A site made of short stretches of helix and loop poses a mixed chemical problem: a binder must cover its nonpolar side chains while accommodating the charges and backbone polar groups between them. Our example is the bacterial HTH-type transcriptional regulator DmlR, paired with a 68-residue minibinder. All structures and binding changes here are computed predictions, not observations.

Target: MDRLRAYEVFVTVVSRGSFTRAADALETSPANVTRYMNELEAHLGTRLLNRTSRRLSLTEGGETLYARCKSILDDVAETEGLVSSASVEPRGRLRINAPVSFGILHLAPLWPEFMRKYPGVELDVALIDRVVDIVEEGYDLAIRISRAGSTSHAARKLATSRNILCASPEYLARCGYPATPADLIEHQCIGYSYAATGDEWQLMDRERKPHTVKVNCHMHTNNGDTARAAALAGQGVIWQPTFLIGNDLRTGKLVQVLPDYRLPDIDVLAVYPSRRHLSAKIRAMVDFLVDAFGGVPPWDRDEGG

Starting binder: MKSIEELEKMSLDELYKYFKENKEEFSNIYKSKETGGVVATYIDENGDLILLLKEPGSKKIKKLKRRR

Predicted starting complex, target first:
């Protein structure tokens, strides 16, 4: 039995919803489709499709096999594409997960050029701030924000961003300027829900000595845009990356505080399940993003005066 | 723009008025209703954003520059 052909027949029957439509898609007869399905069920010793239904429906085993066969067939196509050097075009649906703020500000403007360059790729972009399991959720690629120097995943670094403490001019007029990290204790701060150290902010002075302050947060959020909006409204001091608030710093709508102290940088990473399964569409996207963020990132460029 | 020393001699109300009268030079001009503190920003000759802040009860103006 040609097992790969049988998997292809099965996946096509399920996706098309009928043996006749699958036969048409596979350029074969309905009788041949039935033969492959019978042989596959006999080989596995179980039914994949319900026999008592007028509608096409999957057994529990059928559901399991369908999900796995789609992945197997994708891997076969990817492998054959990698071996063949001639006219391999990136194609198919590419599911991308990214943080909300970064996705809107720095990924969305790139999509038109990507889609022109790779018209065979259909982008499916999900912007989510919670950390998701990319394998469990079925993403091909994720953009992740990580502390600089962290390398616990198969990943490609796209860029580095500085973290900046900032507040609005209105807030500073009302509450004063914190001259030292210790002064932050008397300020309103907006906390980040996923911070590993909670509300303990560690700043490094020019002599590389750490200063740790437990700040007073009247608000916590998992979303940078929410923190930014609060700061612009004069609600307090935020700890945010330049990719989010760089324009606010340039215009003075947010003003850096404690500029003689450094915060840990972050890396923006393209993360994928395994390098051994890097398809043409994923490779094209990763290479495209690496090129787009090469050099000085847009959010850190001096615009000059 | 007047020198920092000249601005430091102004009251908070006078400083706020001065900034408001010179909006082509100053941006992000605020006076707190709660405390009277006054702030403005400007772009210096090098293109750098500068914050000027006078806190209530202080005779000094803090001149603060974004870290590059």
């Amino acid at each position: 039995m040609d097992r790969l052909r049988a998997y292809e027949v099965f996946v096509t029957v399920v996706s098309r919803g009928s043996f006749t439509r699958a036969a048409d898609a596979l350029e074969t007869s309905p009788a041949n489709v039935t033969r492959y399905m019978n042989e596959l069920e006999a080989h596995l010793g179980t039914r994949l499709l319900n026999r008592t239904s007028r509608r096409l429906s999957l057994t529990e085993g059928g559901e399991t096999l369908y999900a796995r066969c789609k992945s197997i067939l994708d891997d076969v196509a990817e492998t054959e594409g990698l071996v063949s050097s001639a006219s391999v075009e990136p194609r198919g649906r590419l599911r991308i997960n990214a943080p909300v703020s970064f996705g809107i500000l720095h990924l969305a403007p790139l999509w038109p050029e990507f889609m022109r360059k790779y018209p065979g790729v259909e982008l499916d972009v999900a912007l989510i701030d919670r950390v998701v399991d990319i394998v469990e959720e079925g993403y091909d690629l994720a953009i992740r924000i990580s502390r600089a120097g962290s390398t616990s995943h198969a990943a490609r670094k796209l860029a580095t961003s500085r973290n900046i403490l900032c507040a609005s001019p209105e807030y500073l007029a009302r509450c004063g300027y914190p001259a030292t990290p210790a002064d932050l204790i008397e300020h309103q701060c907006i906390g980040y829900s996923y911070a590993a150290t909670g509300d303990e902010w560690q700043l490094m002075d020019r002599e590389r000595k750490p200063h740790t302050v437990k700040v007073n947060c009247h608000m916590h959020t998992n979303n940078g845009d929410t923190a930014r909006a609060a700061a612009l409204a004069g609600q307090g001091v935020i700890w945010q990356p330049t990719f989010l608030i760089g324009n606010d710093l340039r215009t003075g709508k947010l003003v850096q505080v404690l500029p003689d102290y450094r915060l840990p940088d972050i890396d923006v990473l393209a993360v994928y399940p395994s390098r051994r399964h890097l398809s043409a569409k994923i490779r094209a996207m990763v290479d495209f993003l690496v090129d787009a963020f090469g050099g000085v990132p847009p959010w850190d460029r001096d615009e000059g005066g | 723009m007047k020198s920092i020393e000249e601005l430091e001699k102004m009251s908070l109300d006078e400083l706020y008025k001065y900034f408001k009268e010179n909006k082509e030079e100053f941006s992000n001009i605020y006076k707190s209703k709660e405390t009277g503190g006054v702030v403005a920003t400007y772009i210096d000759e090098n293109g750098d954003l500068i914050l000027l802040l006078k806190e209530p009860g202080s005779k000094k103006i803090k001149k603060l520059k974004r870290r590059r």

Each mutant is compared with the parent, the best design so far. Edited positions always belong to the binder.

T35→D + G37→V is predicted to make binding far worse. In the parent, loop residue T35 hydrogen-bonds to the backbone of target A173 and R174, and G37 on strand 2 grazes A173. The mutant has no reliable pose, so we can only infer that this spot lacks room for valine or disfavors a carboxylate.

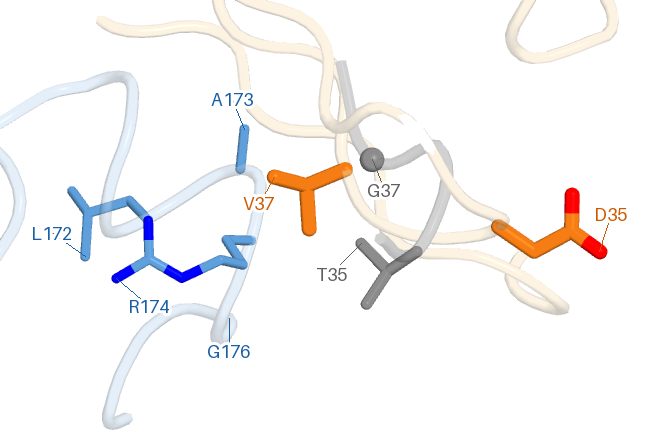
T35→D + G37→V laid onto the parent's pose near target A173 and R174, with old side chains gray, new ones orange and target residues blue. Throughout, dashed lines are the polar contacts of just the one model drawn; a bond that most other predictions lack is treated as absent in the text.

The binder with E55→K + R67→F is expected to bind far less avidly than the parent. Loop residue 55 gives up its packing on target G176 and its hydrogen bond to the Y177 backbone. F67 packs against target R162, I164, T242 and L249, but forfeits hydrogen bonds to Q256 and P259. Binder L53 also loses target Y177, and the new packing apparently cannot repay these losses.

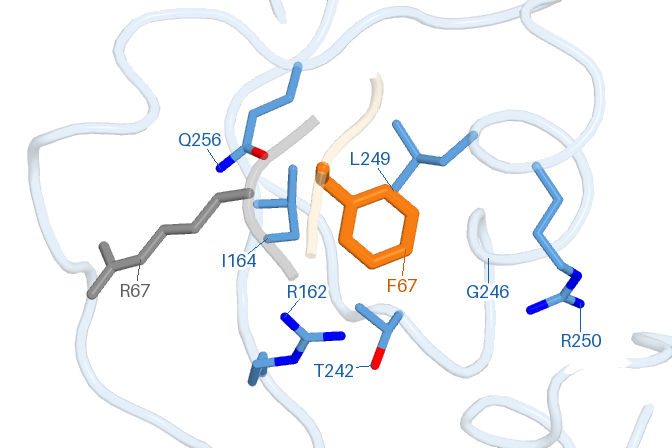
R67→F among target R162, I164, T242 and L249.

Introducing Y30→L + L51→E is predicted to lower binding sharply, leaving no dependable pose. In the parent, Y30 on strand 1 covers target P169 and E170, while L51 on strand 3 meets target V255. A charge facing valine is a plausible cost, as is losing the ring.

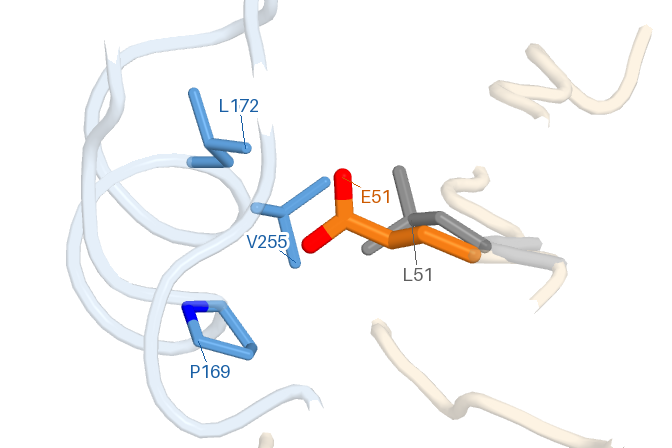
L51→E laid onto the parent's pose near target P169, L172 and V255.

Of the parent and the E55→M + R66→K mutant, neither is the better predicted binder. M55 exchanges the hydrogen bond to target Y177 for packing on A173, and keeps G176. On strand 4, R66 rests on target L249 near the like-charged R162, whereas K66 only brushes L249, R250 and Q256. Gains and losses may cancel, and the parent stays.

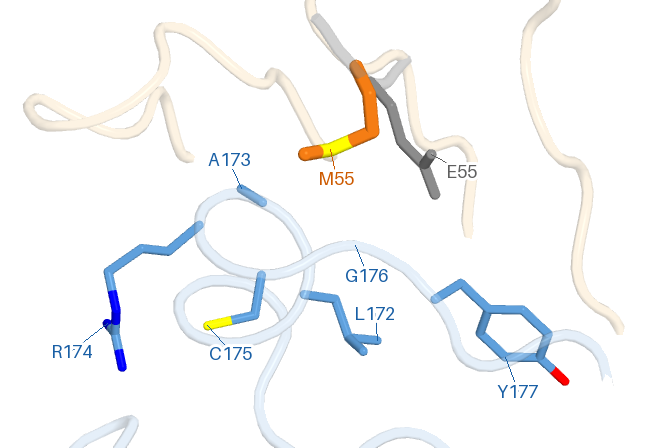
E55→M beside target A173, G176 and Y177.

L64→A + R66→Q makes the modelled binding better. A64, on strand 4, still touches target Y177. Q66 packs on target L249 and Q256 and hydrogen-bonds to their backbone. A neutral amide plausibly suits this exposed backbone and relieves repulsion from target R162, although the edits are not tested separately. Both are carried forward in the new parent.

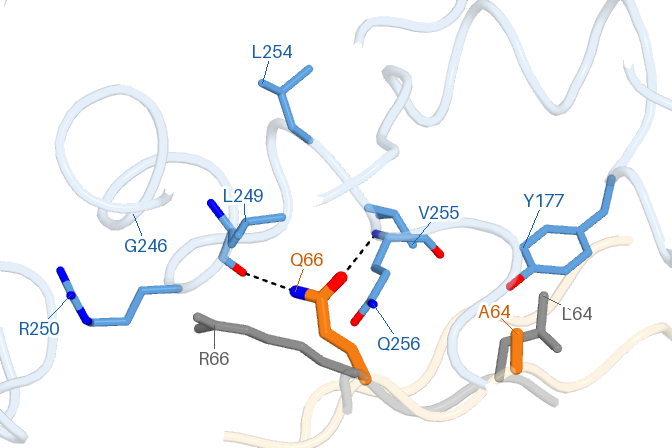
L64→A + R66→Q with target Y177, L249 and Q256.

With Y30→Q + T35→L, the binder is expected to bind far less avidly than this new parent. Q30 still meets target P169 and E170, but offers no flat ring. L35 lacks a hydroxyl and loses the hydrogen bond to target A173, while binder E34 and E55 let go of target R174 and G176, respectively. This edge of the interface seems to loosen.

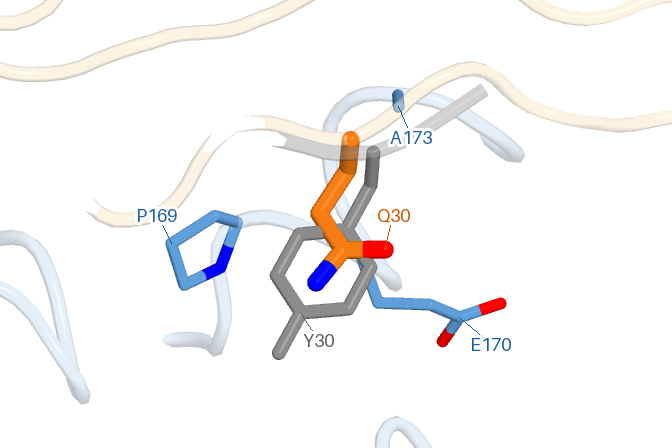
Y30→Q beside target P169, E170 and A173.

Introducing N28→Y + L53→H greatly lowers predicted binding. In the parent, loop residue N28 hydrogen-bonds to the backbone of target T251 and G252, and L53 on strand 3 nestles among target L172, A173, G176 and Y177. The mutant cannot be placed with confidence; bulk at 28 or polarity at 53 could be responsible.

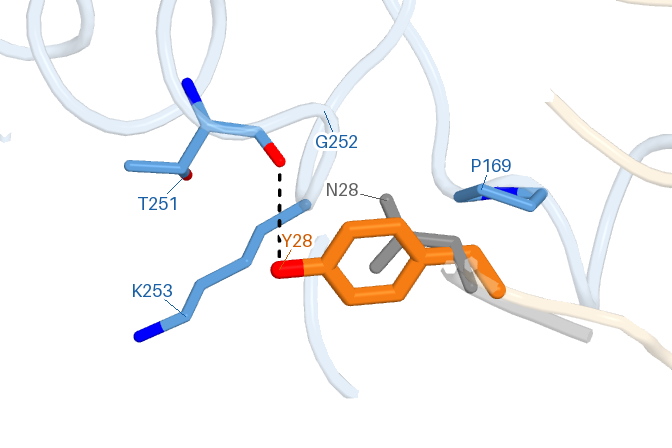
N28→Y near target P169, T251 and G252.

Between the parent and T35→S + L53→I, the prediction favors neither. Serine keeps a hydroxyl and bonds to the backbone of target R174 as well as A173. Isoleucine loses target A173 but still covers L172, G176 and Y177. Preserving each position's chemistry probably explains the tolerance. Neither edit is kept.

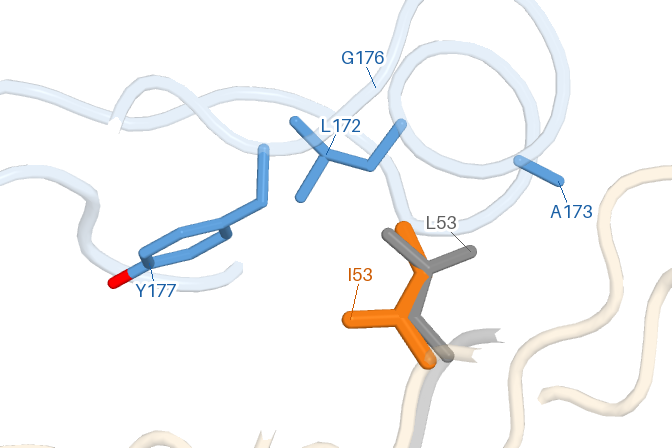
L53→I against target L172, G176 and Y177.

Y30→T + V39→L makes computed binding far worse. T30 retains contact with target P169 and E170. On strand 2, residue 39 keeps target P169 but shifts from A173 to L172, and binder L49 loses target G252. A smaller surface at 30, or a longer side chain at 39, may spoil the sheet's fit.

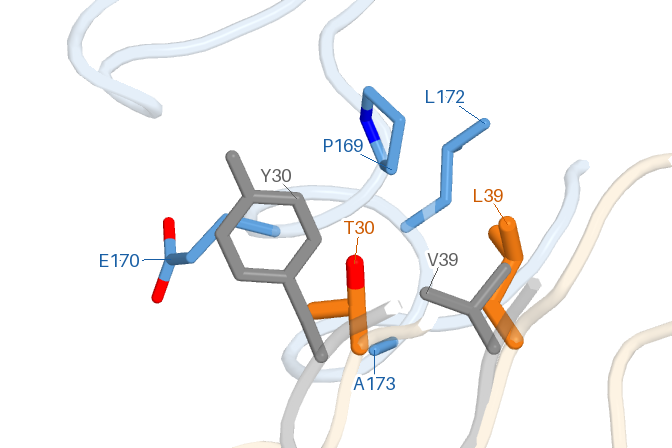
Y30→T + V39→L with target P169, E170, L172 and A173.

The Y30→L + L53→S mutant is expected to bind far less avidly than the parent. L30 still reaches target P169 and E170, but S53 only skims L172 and Y177. Binder T35 and K62 gain hydrogen bonds to the target backbone, which apparently cannot replace the lost ring and nonpolar packing.

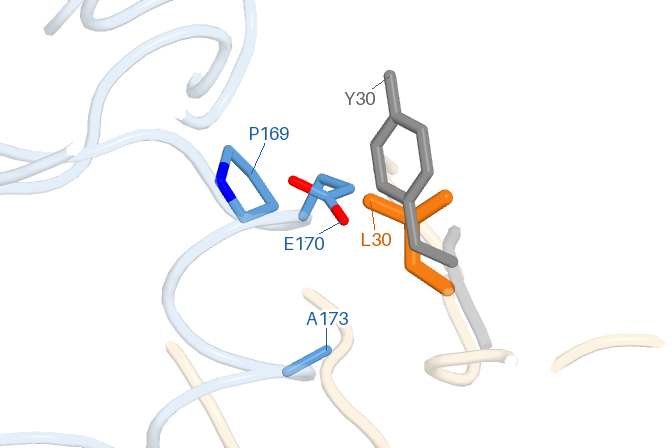
Y30→L beside target P169, E170 and A173.

Introducing E34→D + L53→F is predicted to lower binding steeply, and no trustworthy pose emerges. The parent's loop residue E34 lies against target R174, which the shorter aspartate may struggle to reach. Phenylalanine is nonpolar like leucine, but may be too large for the space by target L172 and Y177.

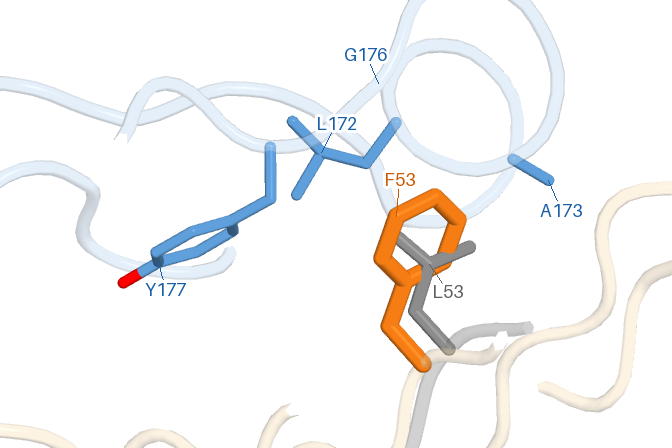
L53→F among target L172, A173, G176 and Y177.

Of the parent and V39→I + E55→K, the better predicted binder is the parent. I39 adds target L172 to its contacts with P169 and A173. K55, however, loses the hydrogen bond to target Y177 and scarcely reaches G176. This echoes the earlier lysine at 55, though crowding at 39 cannot be excluded.

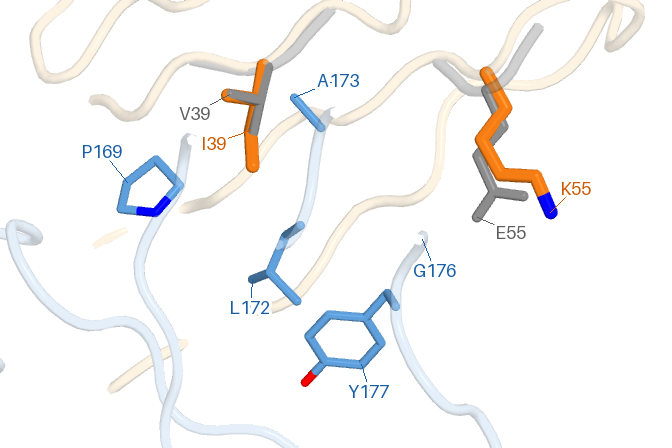
V39→I + E55→K with target P169, L172, G176 and Y177.

E34→D + L51→G makes predicted binding far worse, with no reliable placement on the target. In the parent, E34 touches target R174, and L51 spans target Y177 and V255. Glycine removes that nonpolar side chain and may also weaken the strand, but its effect cannot be separated from that of D34.

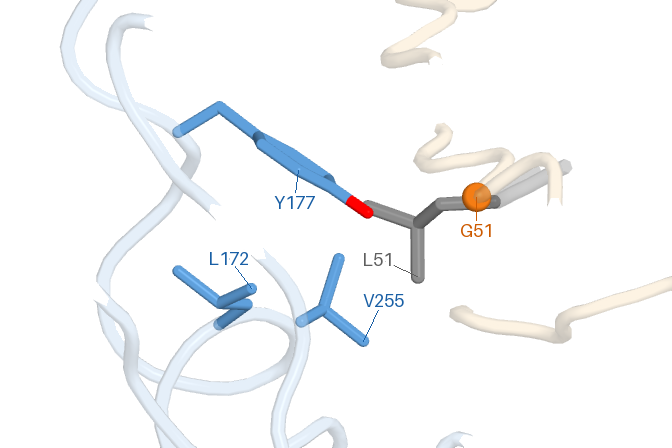
L51→G near target L172, Y177 and V255.

The binder with N28→H + A64→I is expected to bind more avidly than the parent. H28 keeps the packing on target P169 and G252 without asparagine's hydrogen bonds, so those appear dispensable. I64 offers target Y177 more nonpolar surface, and its branched shape suits a strand. Binder L51 shifts from target Y177 to P169, while binder T35 and K62 gain hydrogen bonds to the R174 and Y177 backbone, respectively. Either edit may drive the gain, and both are carried forward.

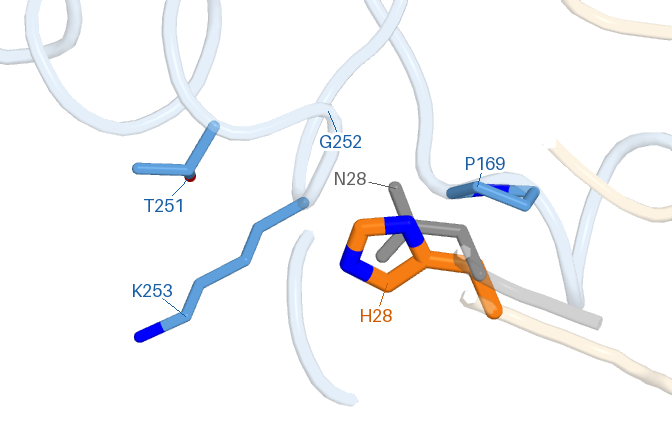
N28→H near target P169, T251 and G252.

Introducing L49→Q + L51→R lowers modelled binding greatly and leaves the pose uncertain. On the parent's strand 3, L49 rests on target G252 and L51 on target P169 and V255. Burying an amide and a charge here probably costs hydration with little in return, and the parent stands.

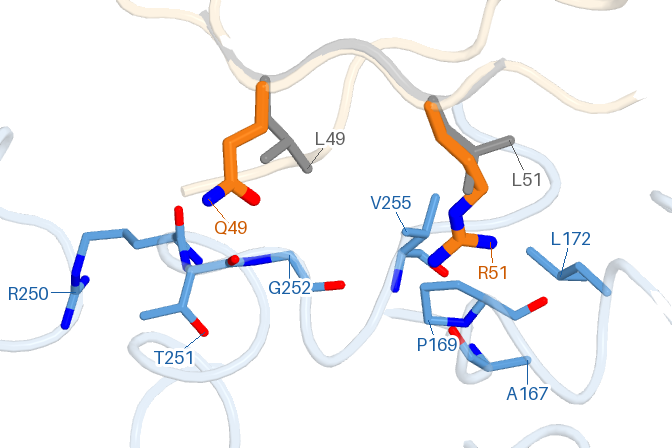
L49→Q + L51→R laid onto the parent's pose near target P169, G252 and V255.

The best design overall is thus the starting binder with N28→H + L64→I + R66→Q. It is predicted to bind far better than the start, through a confidently modelled interface.

Final binder: MKSIEELEKMSLDELYKYFKENKEEFSHIYKSKETGGVVATYIDENGDLILLLKEPGSKKIKKIKQRR

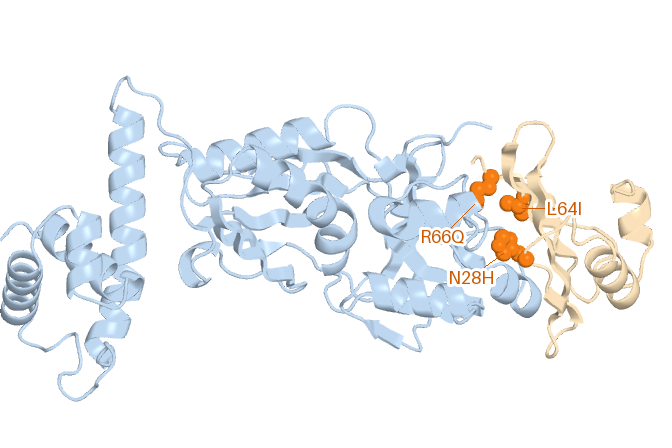
The final complex, with the target pale blue, the binder pale orange and the changed side chains H28, I64 and Q66 as orange spheres.

What does this target want? Because edits come in pairs, each preference is an inference. The predictions favor a sheet of aliphatic side chains, binder V39, L49, L51, L53 and I64, over target P169, L172, A173, Y177, G252 and V255, with isoleucine tolerated at 53. Beside this core, they favor the rings of binder H28 and Y30 against target P169.

Around the rim, they favor hydrogen bonds to the target's backbone: a small hydroxyl side chain at 35 for A173 and R174, and a neutral amide at 66 for L249, L254 and Q256. Glutamate suits 34, and glutamate or methionine suits 55. They argue against charge or glycine at 51, polar or aromatic residues at 53, aspartate at 34, lysine at 55, and giving up the ring at 30 or the hydroxyl at 35.